Mutating a minibinder against an Acidobacteriota carboxypeptidase regulatory-like domain

The target was a carboxypeptidase regulatory-like domain-containing protein from an Acidobacteriota bacterium, and the sequence used may represent just one domain of it.

Target sequence: MVAGQPPATMLFQGMKTLRFFLLAFSLTTSFAQTKPEVTISPAKVQHSGHVDLRGTGFTPKANVYSHLRRPDGTEFPVLSMMTNDRGEFTHDIDTLILSAGTYEVWVVDESAKTSSNVALFEVTLEQQ

The binder was a 63-residue miniprotein.

Starting binder sequence: MSRKERLLELARRINREADFVARELPDGAILFLDRRSGKRLKVEASFSDEEAEYLLRNFFGPQ

The predicted pose of the binder on its target:
Amino acid sequence: MVAGQPPATMLFQGMKTLRFFLLAFSLTTSFAQTKPEVTISPAKVQHSGHVDLRGTGFTPKANVYSHLRRPDGTEFPVLSMMTNDRGEFTHDIDTLILSAGTYEVWVVDESAKTSSNVALFEVTLEQQ
Amino acid sequence: MSRKERLLELARRINREADFVARELPDGAILFLDRRSGKRLKVEASFSDEEAEYLLRNFFGPQ
């Protein structure tokens, strides 16, 4: 019999180790900063295309407000969107009526009083 | 053709299957109600045709 090994506690070892690892995980930081983020895909699109605006880190089950700034610095009217249970959304932006240039998008979480990063996309004229 | 009629026609071009009602308000705004989702869109009388189209495409367009 091999000496120097711990007792044969394989059943005890497997169950005990897994349970205690899970118990050590607890998080208590209810004040962790929410970082609402948006992304645009694709970042370059032809006229009559589509871009997907995706958001994370927003207040769950809440209205959030999308701002779109034109190349000339003026804004379109604000759009309202609803976040899911995880504080996320997706939204399709149709570029049909958008003139060529670089656009800026950000989304405001009014209940949290925060704004996302600014995401950029470019609308190009098709020359083909 | 009235502004309401133009916007209704545009909404139908954007989404032929949309199930909505539209009402002109006393101040000249047009209120759209999507009956499937219950979502509302108000197109203010002061919005340009471009701005109205932007709102309608984002409200009725593919999701």
């Amino acid at each position: 019999m091999v000496a120097g090994q711990p007792p044969a506690t394989m059943l005890f070892q497997g169950m005990k180790t897994l349970r205690f690892f899970l118990l050590a995980f607890s998080l208590t930081t209810s004040f962790a900063q929410t970082k609402p983020e948006v992304t645009i895909s694709p970042a370059k699109v032809q006229h009559s295309g589509h871009v997907d605006l995706r958001g994370t880190g927003f207040t769950p089950k809440a209205n959030v407000y999308s701002h779109l700034r034109r190349p000339d610095g003026t804004e379109f009217p604000v759009l309202s969107m609803m976040t899911n249970d995880r504080g996320e959304f997706t939204h399709d932006i149709d570029t049909l009526i958008l003139s060529a240039g670089t656009y800026e998008v950000w989304v405001v979480d009014e209940s949290a009083k925060t704004s996302s990063n600014v995401a950029l996309f470019e609308v190009t004229l098709e020359q083909q | 053709m009235s502004r309401k009629e133009r916007l209704l026609e545009l909404a139908r071009r954007i989404n032929r299957e949309a199930d909505f009602v539209a009402r002109e308000l006393p101040d000249g705004a047009i209120l759209f109600l999507d009956r499937r989702s219950g979502k509302r869109l108000k197109v203010e009388a002061s919005f340009s045709d471009e701005e109205a189209e932007y709102l309608l495409r984002n409200f009725f367009g593919p999701q």

The site on the target combined strand residues L68, L79 and H91 to I93 with neighbouring D94 and loop residues R70, F76, P77, V78, L96 and I97, giving a largely hydrophobic surface with charges of both signs. The starting binder met it mainly through its second helix. Binder E50 and E51 formed salt bridges with target R70, and binder R57 formed one with target D94. Binder Y54 lay against target L68, F76 and L79, while F47, E51 and L55 touched target P77. Binder E53 rested on target I97, and N58 touched target L79 and hydrogen-bonded to H91.

All structures and binding effects described here were computed, and however plausible, none was measured. Each mutant was made from the best design so far, called the current lead, and compared with it. Mutations always refer to the binder.

1. What E51D did to predicted binding, relative to the starting design, was improve it greatly. In the second helix, the glutamate had formed a salt bridge with target R70 and touched P77, and the aspartate did the same. The contacts alone therefore did not explain the gain. Aspartate is shorter by one methylene group, so it may have held the charge in place with less flexibility to give up on binding. This mutant became the current lead.

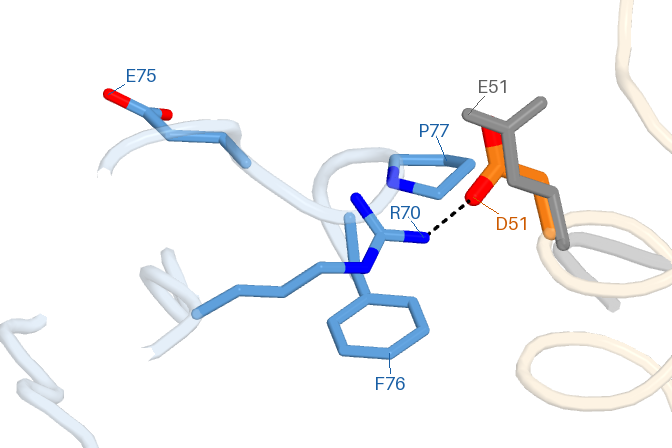
E51D is shown near target R70, F76 and P77, with the old side chain in gray, the new one in orange and target residues in blue. Each close-up shows one of several predicted models, with close polar atoms joined by dashes; the text counts only contacts that most of the models share.

2. The binder with Y54S and R57E was expected to bind far less avidly than the current lead. It could not be placed reliably on the target, so there were no new contacts to read. Serine lacked the ring that had covered target L68, F76 and L79, and glutamate put a negative charge where arginine had paired with target D94. Either change could have been responsible, and both were discarded.

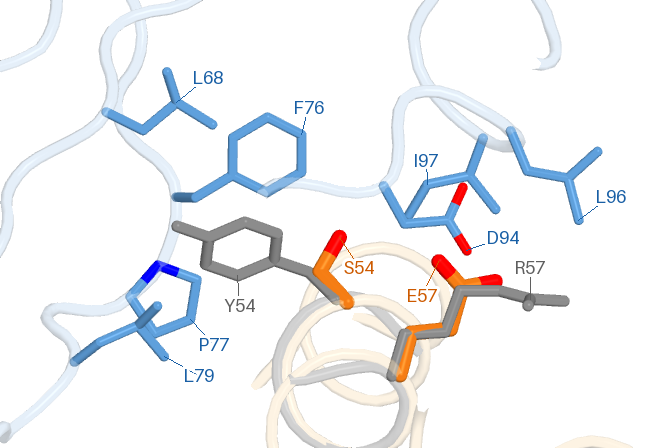
Y54S and R57E are laid onto the earlier design's pose, near target L68, F76, L79 and D94.

3. The mutant carrying R36K and F47Y was predicted to keep about the affinity of the current lead. Both positions lay in binder loops. Neither arginine nor lysine at 36 made lasting contact with the target, and tyrosine at 47 touched target P77 as phenylalanine had. These conservative swaps preserved a charge and an aromatic ring, and the lead was unchanged.

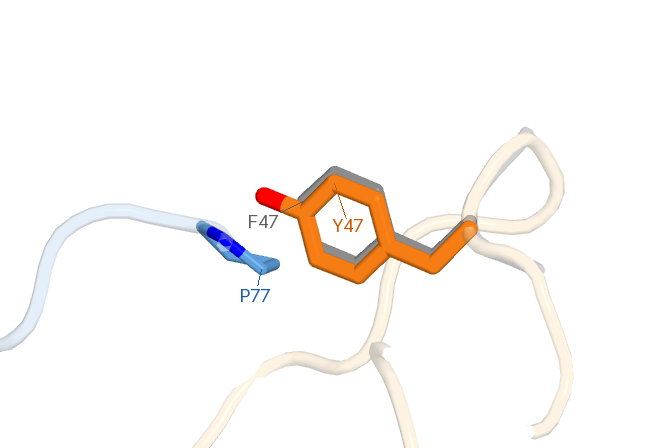
F47Y is shown beside target P77.

4. Against the target, the form with E50D and D51P performed far worse in the prediction than the current lead. Both original acids had paired with target R70, with E50 also touching F76 and D51 touching P77, but the mutant had no dependable bound structure. Proline removed a charge and can disrupt a helix, while the shorter acid at 50 may have fallen short of its partner. The two effects could not be separated, and neither mutation was kept.

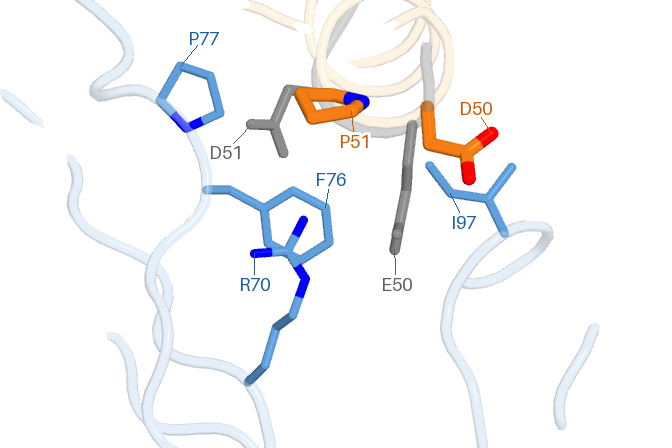
E50D and D51P are laid onto the earlier design's pose, near target R70, F76 and P77.

5. The computed effect of E53W with L55V was a plain reduction in target engagement relative to the current lead. Tryptophan at 53 kept the contact with target I97 and added D94, and valine at 55 still touched P77. Elsewhere, binder E50 reached target I97, Y54 reached P77, and R57 gained a salt bridge with D92. A longer set of contacts thus did not make a better design, nor did it explain the decline. Valine's poor fit to helices was one possible cause. The pair was dropped.

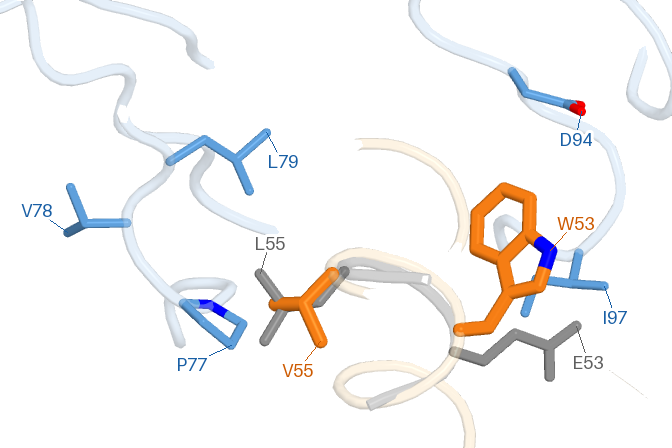
E53W and L55V are shown near target P77, L79, D94 and I97.

6. What D51M and E53F did to predicted binding was reduce it sharply from that of the current lead. The modelled complex was too uncertain to interpret. Methionine could not replace the salt bridge from position 51 to target R70, and phenylalanine put a bulky ring where glutamate had met target I97. The lost charge pair was a reasonable suspect, although this double mutant could not establish that. The lead stood.

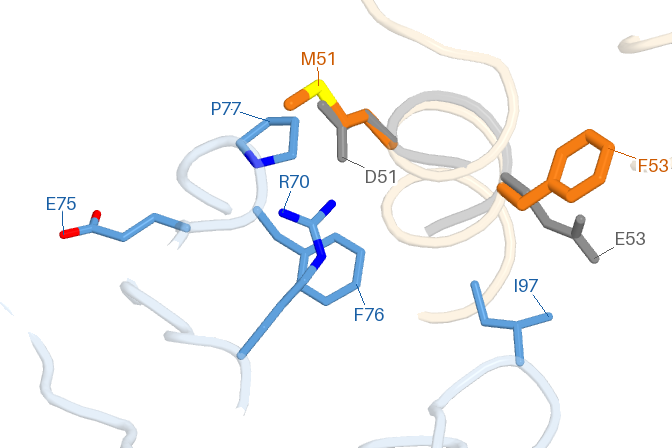
D51M and E53F are shown near target R70, F76, P77 and I97.

7. The binder with F47D and Y54H was expected to bind much less avidly than the current lead. Aspartate at 47 only grazed target P77, and histidine at 54 kept F76 but lost L68 and L79. Binder L55 picked up target L79, and R57 lay more closely against D94. Both mutations replaced large aromatic groups with smaller, more polar ones, which probably left the hydrophobic surface poorly covered. Neither was carried forward.

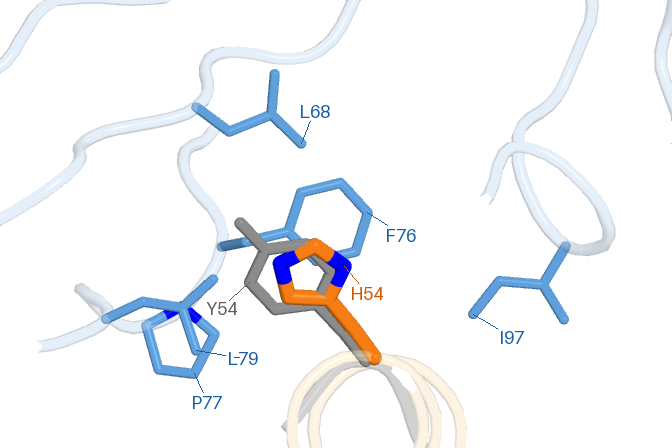
Y54H is shown near target L68, F76, P77 and L79.

8. The mutant carrying F47L and L55F was predicted to lose much of the current lead's affinity. Both original residues had touched target P77, and after the exchange no trustworthy binding arrangement emerged. The pair was as hydrophobic as before, which suggested that shape mattered: the ring may have been missed at 47, unwelcome at 55, or both. The mutant was set aside.

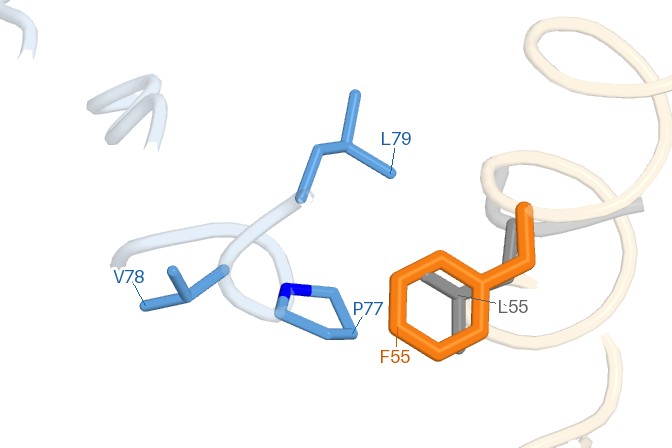
L55F is shown near target P77, V78 and L79.

9. The F47Y form performed on a par with the current lead in the prediction. Tyrosine again took phenylalanine's place against target P77. Aromatic faces stack well on proline rings, and the added hydroxyl apparently neither helped nor hindered. The lead retained F47.

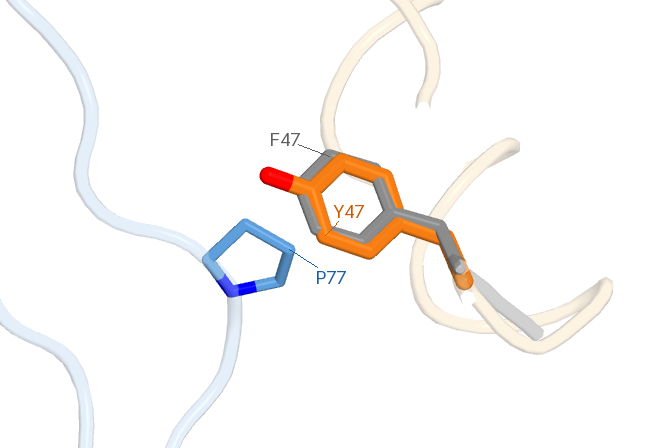
F47Y is shown next to target P77.

10. The computed effect of Y54Q was a large fall in target engagement relative to the current lead. Tyrosine had spanned target L68, F76 and L79, whereas the glutamine mutant found no well-defined position on the target. This single mutation showed that changing Y54 was enough to undo the modelled interface, probably because a flexible, polar amide could not stand in for a broad ring. Y54 stayed.

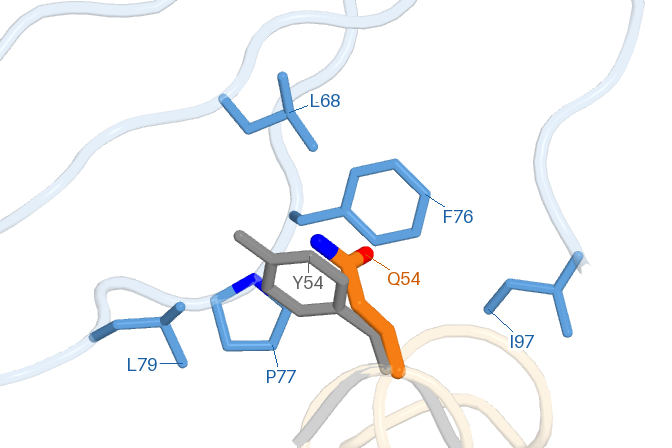
Y54Q is laid onto the earlier design's pose, near target L68, F76 and L79.

11. What R36K did to predicted binding, relative to the current lead, was essentially nothing. This loop position had no persistent target contact with either side chain. Together with mutant 9, the result indicated that the two mutations in mutant 3 were each neutral and had not cancelled one another. R36 was retained.

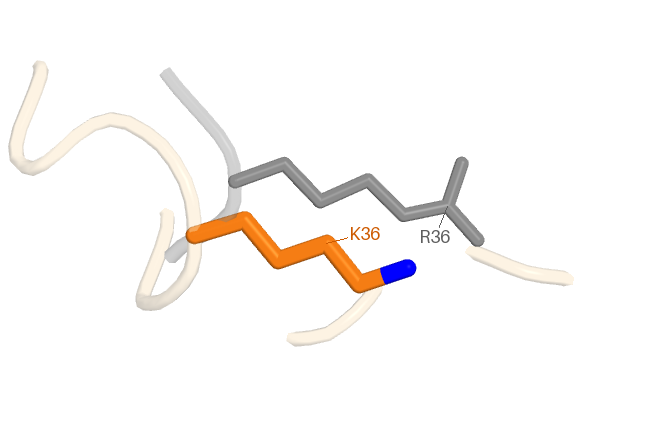
R36K is shown with no target residue close enough to be drawn.

12. The binder with D51F was expected to bind far less avidly than the current lead. Aspartate had paired with target R70 and touched P77, while phenylalanine left the binding mode unresolved. Proline, methionine and phenylalanine had now all appeared at 51 in much poorer mutants, this time without a second mutation. The simplest inference was that the position needed an acid facing R70, and D51 was kept.

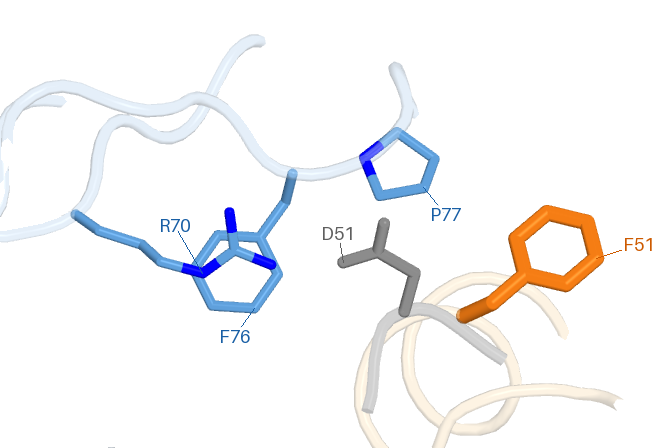
D51F is shown near target R70, F76 and P77.

13. The R57S mutant was predicted to lose a great deal of affinity compared with the current lead. Arginine had reached from the second helix to form a salt bridge with target D94, but the short, uncharged serine made no stable target contact. This pointed to a need for a long, positive side chain, consistent with the result for mutant 2, which included R57E. The mutation was discarded.

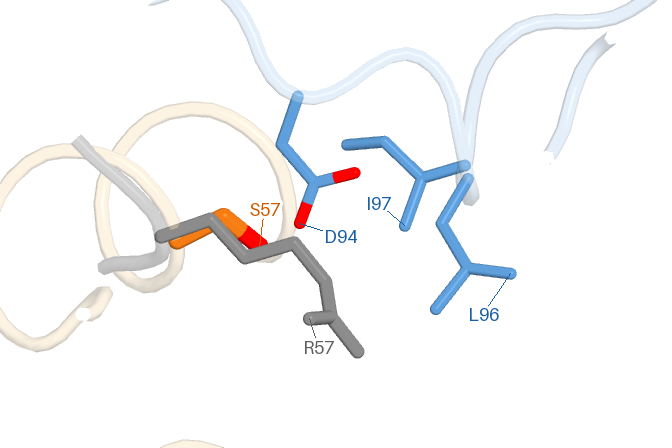
R57S is shown near target D94, L96 and I97.

14. The form with F47L and Y54I performed far worse in the prediction than the current lead. The binder adopted a different pose, with L47 against target M82 and I54 only brushing it. The former contacts of these positions with target P77, L68, F76 and L79 were gone. Aliphatic side chains seemed unable to hold the original arrangement, although the share of each mutation was unknown. The lead did not change.

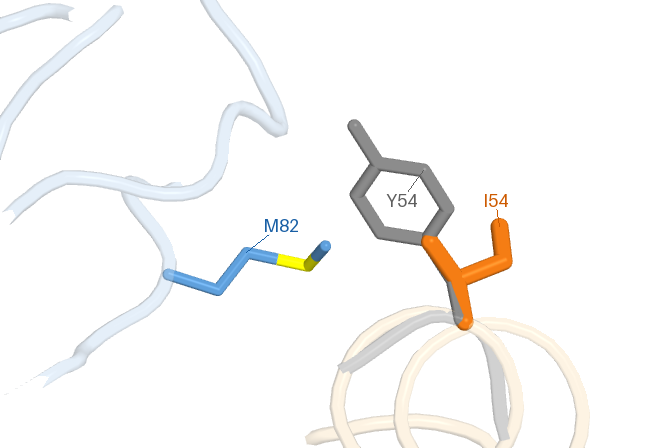
Y54I is shown near target M82, with the old binder laid onto the new pose.

15. The computed effect of I30V with N58Q was a plain improvement in target engagement over the current lead. Position 30, in the binder's second strand, made no sustained target contact before or after. At 58, glutamine kept asparagine's contact with target L79 and its hydrogen bond to H91, while also touching I93 and hydrogen-bonding to the backbone of D94. Binder R57 settled against target D94 and Q63 gained a hydrogen bond to H91, though Y54 lost L79. The longer amide's reach offered a plausible explanation, but neither mutation was tested alone. Both were carried into the new lead.

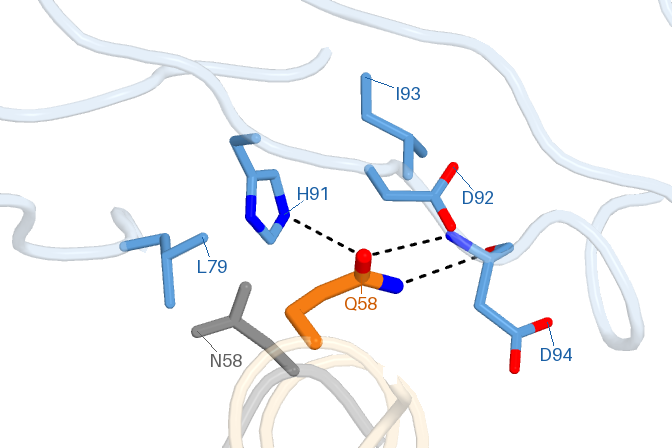
N58Q is shown near target L79, H91, I93 and D94.

16. What E53N and Y54N did to predicted binding was reduce it greatly from that of the current lead. E53 had rested on target I97, and Y54 on L68 and F76, but the mutant could not be positioned with any certainty. Small polar amides were probably poor partners for these nonpolar residues. The loss matched every other replacement of Y54 and said little about position 53 itself. Neither mutation was kept.

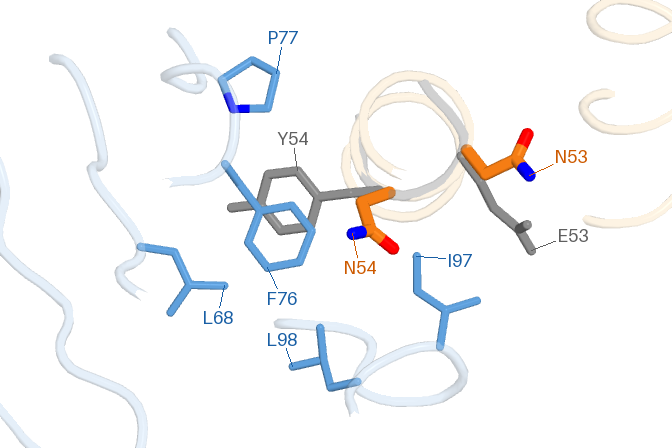
E53N and Y54N are laid onto the earlier design's pose, near target L68, F76 and I97.

17. The binder with K4F and F47Y was expected to bind about as avidly as the current lead. Position 4, in the first helix, did not engage the target as lysine or phenylalanine, so the added ring had no evident partner. Tyrosine at 47 once more preserved the contact with target P77. The lead remained as it was.

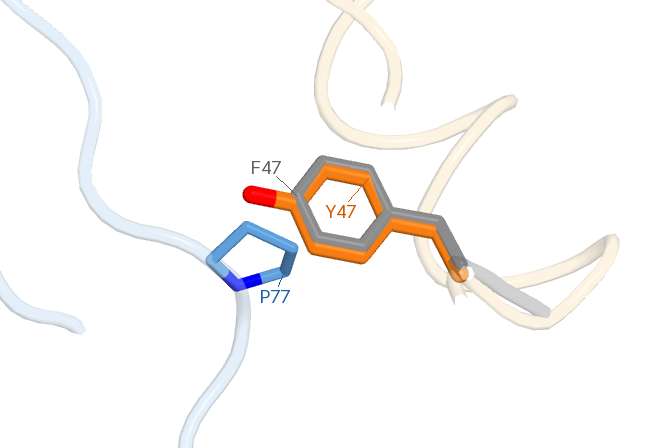
F47Y is shown alongside target P77.

18. The L55W mutant was predicted to lose much of the current lead's affinity. Leucine had fitted against target P77, whereas tryptophan yielded no reliable complex. Along with the L55F double mutant, this suggested too little room for a large ring, and the mutant containing the smaller valine had also fallen short of its lead. L55 was retained.

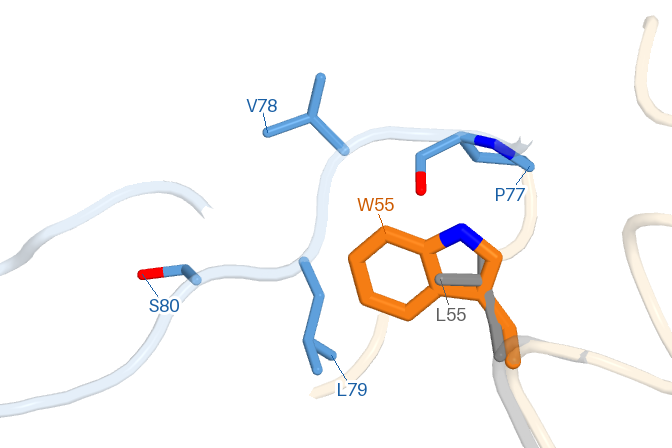
L55W is shown near target P77, V78, L79 and S80.

The best design overall was mutant 15, which carried I30V, E51D and N58Q. It was predicted to bind far better than the starting design, and its interface was modelled with confidence.

Final binder sequence: MSRKERLLELARRINREADFVARELPDGAVLFLDRRSGKRLKVEASFSDEDAEYLLRQFFGPQ

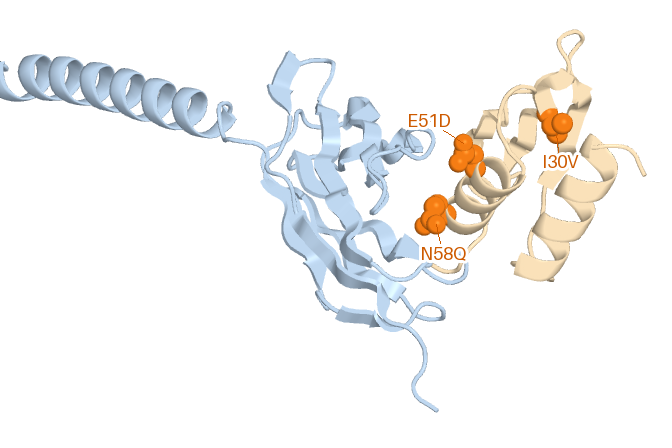
The whole final complex is shown with the target in pale blue, the binder in pale orange and the side chains that differ from the start as orange spheres.

For this target, the predictions favored a helix with a hydrophobic centre and matching charges on either side. The centre called for tyrosine at binder 54 against target L68 and F76, with leucine at 55 and phenylalanine or tyrosine at 47 against target P77. Target R70 was best met by aspartate at binder 51, alongside glutamate at 50, and target D94 by arginine at 57. Glutamine at 58, introduced together with V30, reached target L79, H91, I93 and the D94 backbone, while binder Q63 hydrogen-bonded to H91 and the D92 backbone. Glutamate remained at 53 beside target I97, although its replacements were never tested alone.

The predictions argued against removing the charge at binder 51 or 57, replacing Y54 with smaller or non-aromatic residues, and putting a large ring at 55. The mutations at 4 and 36, which did not engage the target, brought no predicted benefit.